# Shaping a minibinder against a molybdenum cofactor guanylyltransferase

Our target was molybdenum cofactor guanylyltransferase from an unclassified Sphingomonas, an enzyme that attaches a guanine nucleotide to the molybdenum cofactor.

Here is the target sequence, which may be a single domain: MTRPPRILGAVLAGGASRRFGSDKALVPLNGAPMLDHIVTVLACQVEEVAICGRSWGEFRALPDSTAERIGPLAGLEAALRYAAANGFDGVLTAPVDVVPLPDDLPERLAGSQPKVFEQQWLIGWWPAALHAALTAFLATGDRRWRVWIDRCGATRVAEPRPLHNINTRTDWTAAHAA

And here is the 68-residue minibinder we started from: EEEEEEKEEIYIAIQRIKRAIKEFMQFLLKFANDDDDGDDDVKKIVYDVLRKLAEIIYRLDKFYEELQ

Predicted complex (target, then binder):
Amino acid sequence: MTRPPRILGAVLAGGASRRFGSDKALVPLNGAPMLDHIVTVLACQVEEVAICGRSWGEFRALPDSTAERIGPLAGLEAALRYAAANGFDGVLTAPVDVVPLPDDLPERLAGSQPKVFEQQWLIGWWPAALHAALTAFLATGDRRWRVWIDRCGATRVAEPRPLHNINTRTDWTAAHAA
Amino acid sequence: EEEEEEKEEIYIAIQRIKRAIKEFMQFLLKFANDDDDGDDDVKKIVYDVLRKLAEIIYRLDKFYEELQ
Repeated sequence: MTRPPRILGAVLAGGASRRFGSDKALVPLNGAPMLDHIVTVLACQVEEVAICGRSWGEFRALPDSTAERIGPLAGLEAALRYAAANGFDGVLTAPVDVVPLPDDLPERLAGSQPKVFEQQWLIGWWPAALHAALTAFLATGDRRWRVWIDRCGATRVAEPRPLHNINTRTDWTAAHAA
Repeated sequence: EEEEEEKEEIYIAIQRIKRAIKEFMQFLLKFANDDDDGDDDVKKIVYDVLRKLAEIIYRLDKFYEELQ
């Protein structure tokens, strides 16, 4: 307990990254795909970065186990199982569409208890020991992130500043041109 | 015996390199996010370098994992 935690950074890049036929992960920001912005900021603050629900570059891909386990909790389950099997203390999750991602997430969220941001619920810390509880939760057929937060007792933490979602290429183009 | 010491030396060297890469990435992120220059072509190059640096960190981890 006296050493820094070994953190798996998990980018939730599955079906939730799509909107109106566009892939949010590919939306350019300053000339780079949005997913690269998330991955590079996360890579600075975690032991390993994994991509849930798709392949991206040479990073470790964590596919969903089945089509029935769709959505961000399926990504979290895959990340927690990998973390538990590979000696990580927990998983730090991030979505593809919150840019810039904070660079001090372990300091704000990591610990013995699960934690999520109050407004950005997909940004959270999940101790590796939660993998079995999440598998059991998903086996009930429920896949709602909000229900999981309440079931596992995650603490809600205030964001360090307002964090904004980039939802469409039009939003990105307007913000970038300003 | 000698293999254990050699693996530890490799691990320490990898951690030093990873730390230096992360520090450089943090510098580049600040550089790219500052709007002083306003040069989109430079920012594109910087983000390409950032992605490659993040992939190198992953490759170093894979290399050490394969030695186990």

The site centered on the target helix carrying D36, H37, T40, V41 and C44. Around it lay the N30 loop, the acidic pair E47 and E48, and the stretch from E58 through F59 to R60. The binder met this surface with two helices.

Every structure and verdict you will meet was computed, and no affinity was measured. Each candidate carried one or more swaps in the binder and was compared with the baseline, the best design up to that point.

## Helix 2 and the target's F59

We began with A54->H, and the resulting design was predicted to bind far more loosely than the baseline. The binder's A54, in helix 2, had rested against target F59. With histidine there, no binding pose could be modelled with confidence. I would infer that the space suited a methyl group and had no room for a ring.

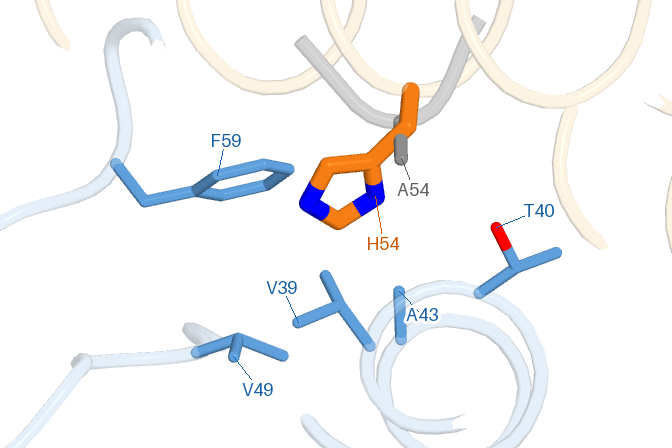
A54->H with target T40, V49 and F59; in all close-ups the old side chain is gray, the new one orange and the target's residues blue. Only one of the repeated predictions is pictured each time, with dashes for its possible hydrogen bonds; the description keeps to bonds found in a majority of the models.

For Y58->Q, one turn further along, the computed binding verdict was an improvement. The tyrosine had lain across target E58, F59 and R60. Glutamine kept the F59 contact and added a hydrogen bond to the backbone of target V49, although binder Y47 lost touch with target N30. A slimmer, flexible amide may have fitted this polar edge better. This candidate became the baseline.

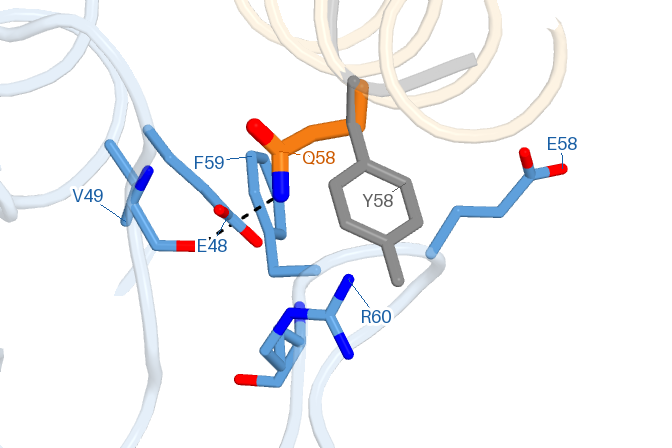
Y58->Q among target E48, V49, E58, F59 and R60.

## The N30 loop and the central helix

The binder bearing Y47->N was predicted to perform like the baseline. This helix 2 tyrosine had leaned on target A32 and H37. Asparagine gave up H37 but hydrogen-bonded to the backbone of target N30. Elsewhere, binder R51 reached target F59, and binder Q58 lost its bond to V49. Gains and losses apparently canceled, and the baseline stayed.

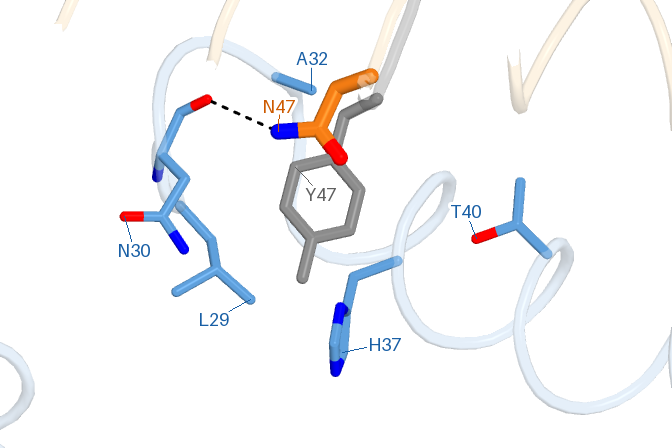
Y47->N beside target N30, A32 and H37.

The predicted effect of L29->W was much weaker binding. In helix 1, the leucine had made a simple hydrophobic contact with target V41. Tryptophan is hydrophobic too, yet it left the binder without a reliable pose. Its double ring was probably too large to fit against the target helix.

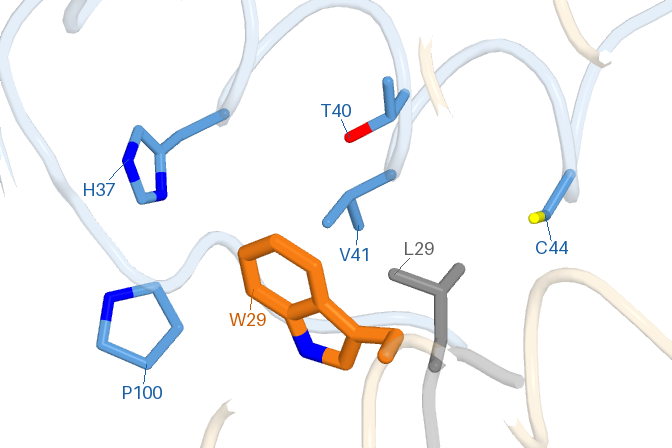
L29->W near target H37, T40, V41 and C44.

## Charges at the flanks

Looking at R59->E, in helix 2, the predicted verdict was unfavorable. The arginine had lain against target E58 and formed a salt bridge with it. Glutamate put two negative charges side by side. Binder K62 picked up a hydrogen bond to the E58 backbone, but that seems to have been poor compensation for trading attraction for repulsion.

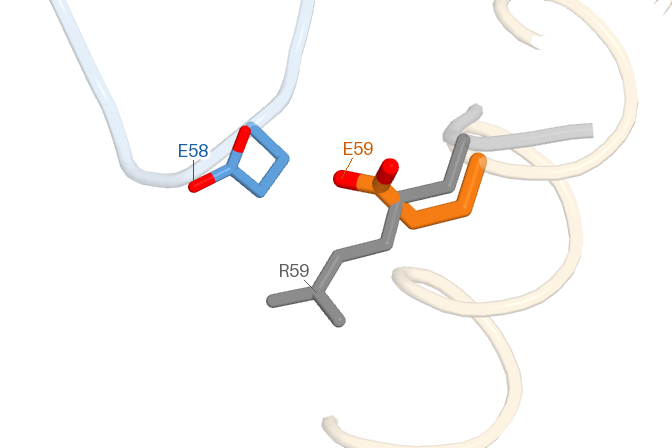
R59->E opposite target E58.

Next came Q26->R/Y47->N, which gave a tighter predicted binder than the baseline. In helix 1, Q26 had only rested on target C44. Arginine kept that contact, hydrogen-bonded to the backbones of target C44 and D103, and formed a salt bridge with D103. Binder N47 again bonded to the target's N30 backbone, and R51 again reached F59, while binder M25 lost target C44 and Q58 lost V49.

Remember that Y47->N alone had been neutral on this same baseline. That points to the long, charged arginine as the likelier contributor, though it was never tried alone. Both swaps were carried forward.

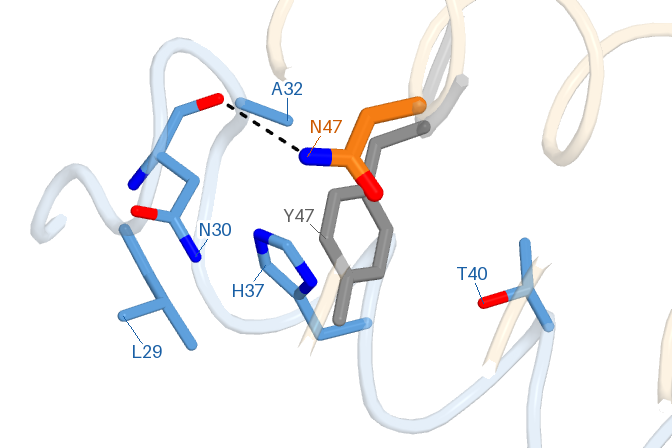
The Y47->N swap of this pair, with target N30, A32 and H37.

## Around T40 and C44

With M25->V/R59->N, the computed binding verdict worsened sharply. In helix 1, M25 had covered target T40, whereas the shorter valine touched C44. In helix 2, asparagine could hydrogen-bond to target E58 but could not replace the salt bridge. Binder R51 also left target F59. Losing the charge at 59 fitted the earlier glutamate result, but we could not divide the blame between these two swaps.

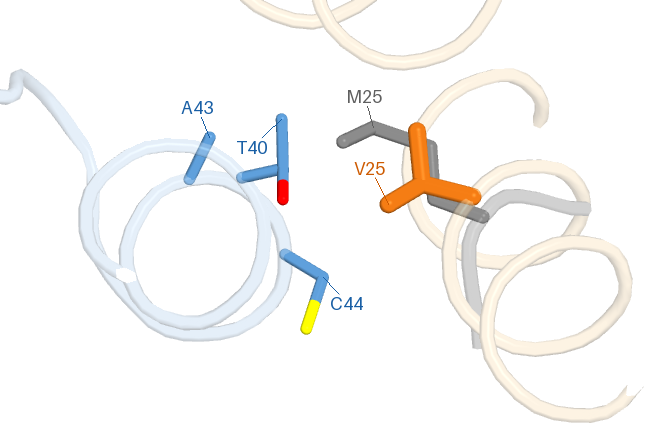
The M25->V swap of this pair, with target T40, A43 and C44.

The binder bearing K22->R/L29->H, both in helix 1, underperformed the baseline in the prediction. K22 had lain on target C44 and hydrogen-bonded to the V46 backbone. Arginine kept both and added bonds to the backbones of target A43 and E47. Histidine kept target V41 and gained contact and a backbone hydrogen bond with T40. So the richer contacts did not explain the result. Burying polar groups may have carried a cost, but that is a guess.

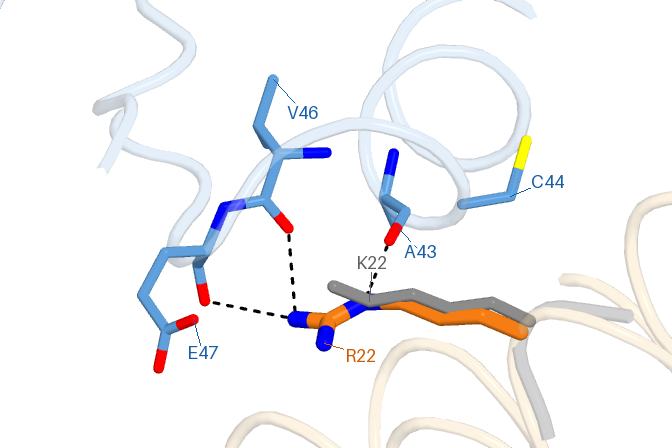
The K22->R swap of this pair, with target A43, C44, V46 and E47.

The effect of K22->P/E55->R was computed to be far weaker binding. No trustworthy pose emerged to show what became of the lysine's hold on target C44 and V46, or the glutamate's contact with target F59. Proline is a natural suspect, since it disrupts helices and has no side-chain hydrogen-bond donor. Still, neither swap was tested separately.

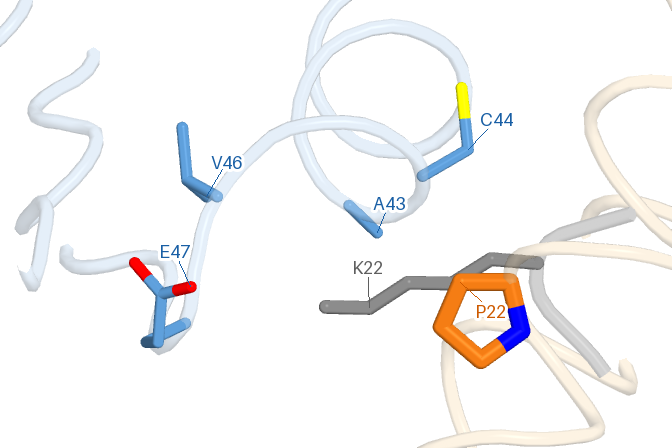
The K22->P swap of this pair, with target A43, C44, V46 and E47.

For L50->I, in helix 2, the modelled verdict was strongly unfavorable. Both isomers sat against target T40. Binder M25 regained target C44 and binder R51 lost target F59, small shifts that hardly explained so large a drop. Isoleucine branches close to the backbone, so it may have disturbed the helix or its packing.

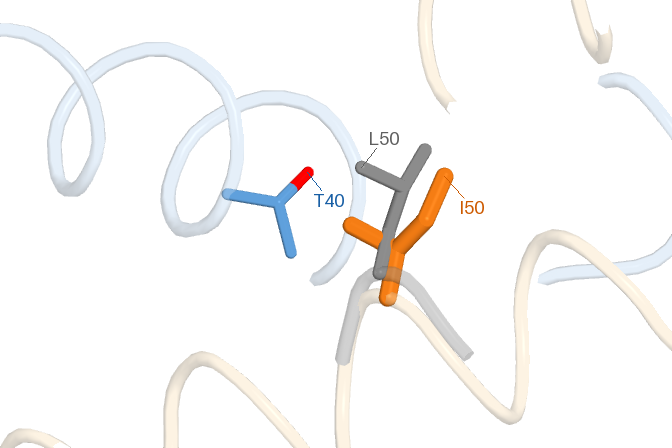
L50->I against target T40.

We then evaluated M25->I, and the result was predicted to bind about as tightly as the baseline. Like valine, isoleucine traded target T40 for C44. In helix 2, binder A54 picked up T40, E55 bonded to the target's E58 backbone, and R51 left F59. Position 25 could evidently accept another hydrophobic shape, which cast more suspicion on R59->N in the earlier pair without settling the matter. Methionine stayed.

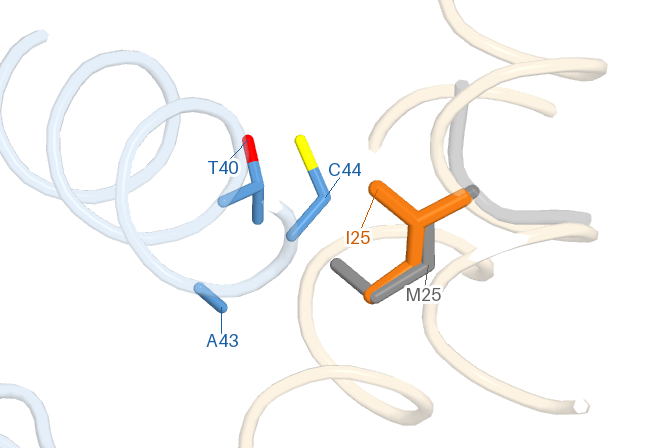
M25->I beside target T40, A43 and C44.

## The rim and the target's E47

With N33->F, the predicted binding verdict held steady. This helix 1 asparagine had only grazed target H37, and phenylalanine merely brushed target W172. An aromatic ring presumably gains little when it has so little surface to bury against, and the swap was not kept.

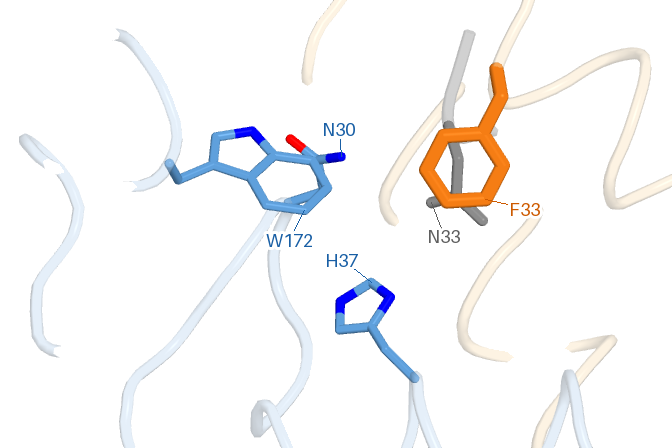
N33->F with target N30, H37 and W172.

The binder bearing D61->N was predicted to outperform the baseline. In helix 2, the aspartate had sat close to target E47, acid against acid. Asparagine, nearly the same size, removed that charge and hydrogen-bonded to the E47 backbone. Binder E55 also settled against target E58, bonding to its backbone despite their like charges. Replacing a repulsion with a hydrogen bond was the plausible cause, and this became the baseline.

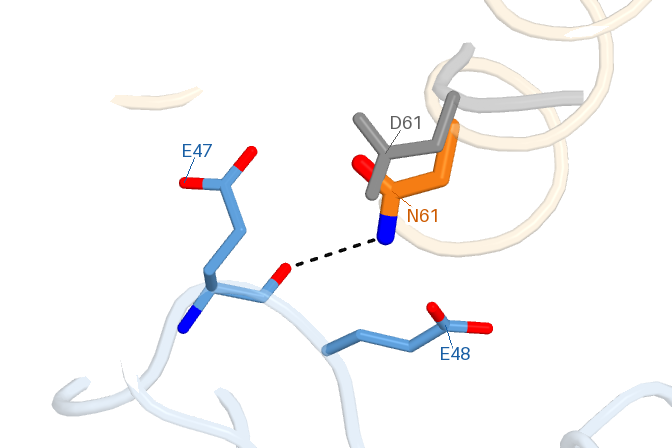
D61->N next to target E47 and E48.

The predicted effect of K22->R on its own was neither stronger nor weaker binding. Arginine again kept the lysine's contacts with target C44 and V46 and added backbone bonds to A43 and E47, while binder E55 packed less against target E58. Either long, positive side chain seemed able to serve here, and lysine remained.

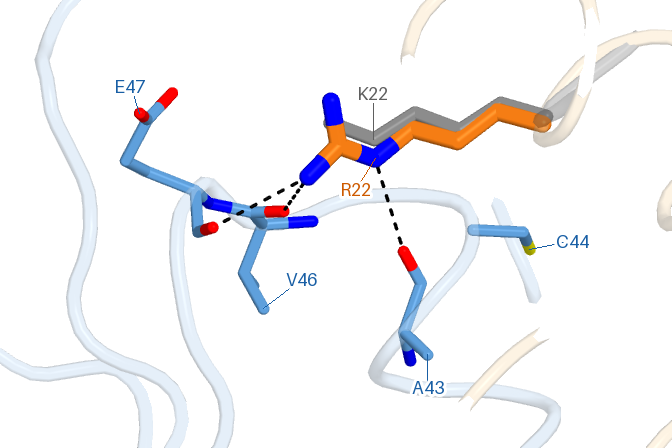
K22->R with target A43, C44, V46 and E47.

Looking at Q15->R, in helix 1, the computed verdict was neutral. Glutamine had only skimmed target E47. You might expect a salt bridge from arginine, but it made no lasting contact with the target, and binder K62 lost its bond to the target's E58 backbone. The position was probably too peripheral to matter, so glutamine stayed.

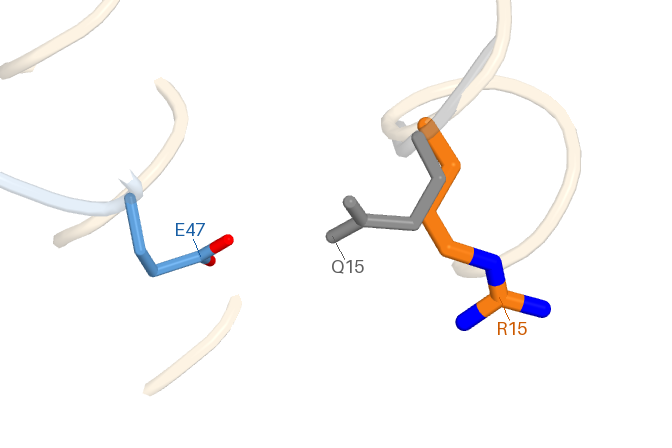
Q15->R and target E47.

## Both helices along the central face

We returned to K22->R/L29->H, now on the baseline containing N61, and predicted binding was about as tight as that baseline's. As before, arginine added backbone bonds to target A43 and E47, and histidine added T40 to the leucine's contact with target V41. These contacts did not explain why the earlier penalty had gone; the changed background or prediction noise might. On neither occasion did the extra bonds bring a gain, and the pair was set aside.

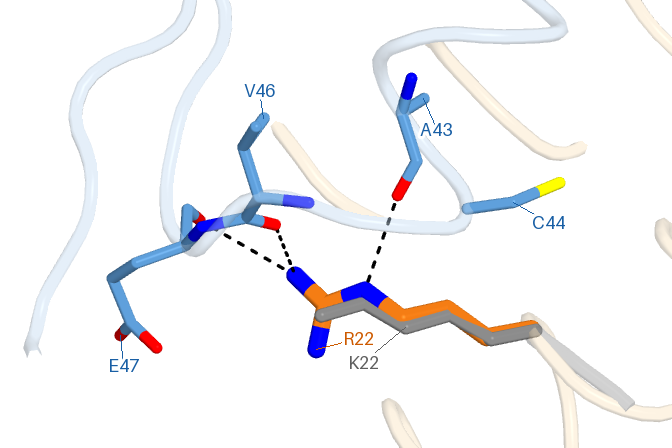
The K22->R swap of this pair, beside target A43, C44, V46 and E47.

For R51->T/A54->S, both in helix 2, the predicted binding verdict worsened. R51 had formed a salt bridge with target D36 and lain against D36 and F59, whereas threonine scarcely reached D36 and T40. Serine touched target T40 in place of the alanine's F59. Binder N47 also lost its hold on the target's N30 loop, though binder K62 gained a salt bridge with target E58. Losing the D36 bridge and both F59 contacts was a plausible cause, but neither swap was isolated.

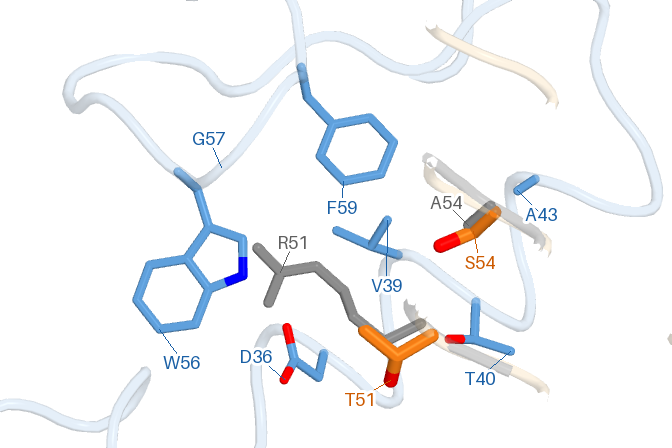
R51->T/A54->S with target D36, T40 and F59.

## What this surface wants

The best design carried Q26->R/Y47->N/Y58->Q/D61->N. It was predicted to bind far better than the start, with a confidently modelled interface.

Here is its sequence: EEEEEEKEEIYIAIQRIKRAIKEFMRFLLKFANDDDDGDDDVKKIVNDVLRKLAEIIQRLNKFYEELQ

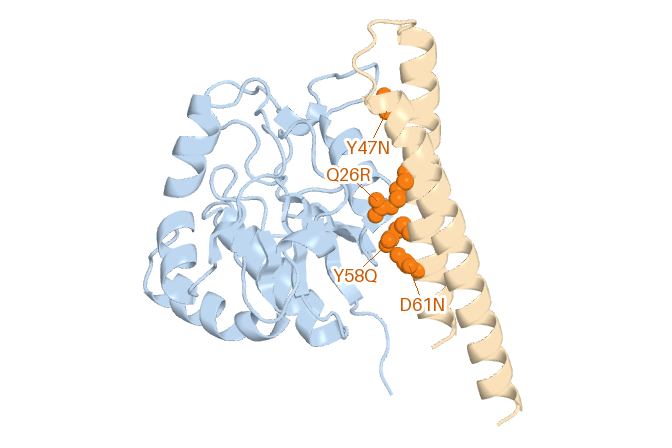
The whole final complex, with the target pale blue, the binder pale orange and the side chains that differ from the start as orange spheres.

The predictions favored a closely fitted hydrophobic center: binder L29 on target V41, L50 on T40, a small A54 against F59, and methionine or isoleucine at binder position 25.

Around it, they favored long, positive side chains that reached the target's acids: binder R26 to D103, R51 to D36 and R59 to E58. The K18 salt bridge to target E47 was present at both start and finish but went untested. Lysine or arginine served at binder position 22, against target C44 and V46.

At the polar edges, they favored neutral amides. Binder N61 bonded to the target's E47 backbone, and Q58, in the final model, bonded to target E48 while touching F59. Binder N47 bonded to the target's N30 backbone, though alone it was no better than tyrosine.

They argued against tryptophan at binder position 29, histidine at 54, isoleucine at 50, acids at 59 or 61 and, less certainly, proline at 22. The swaps at rim positions 15 and 33 offered nothing, and extra hydrogen bonds alone did not guarantee better predicted binding.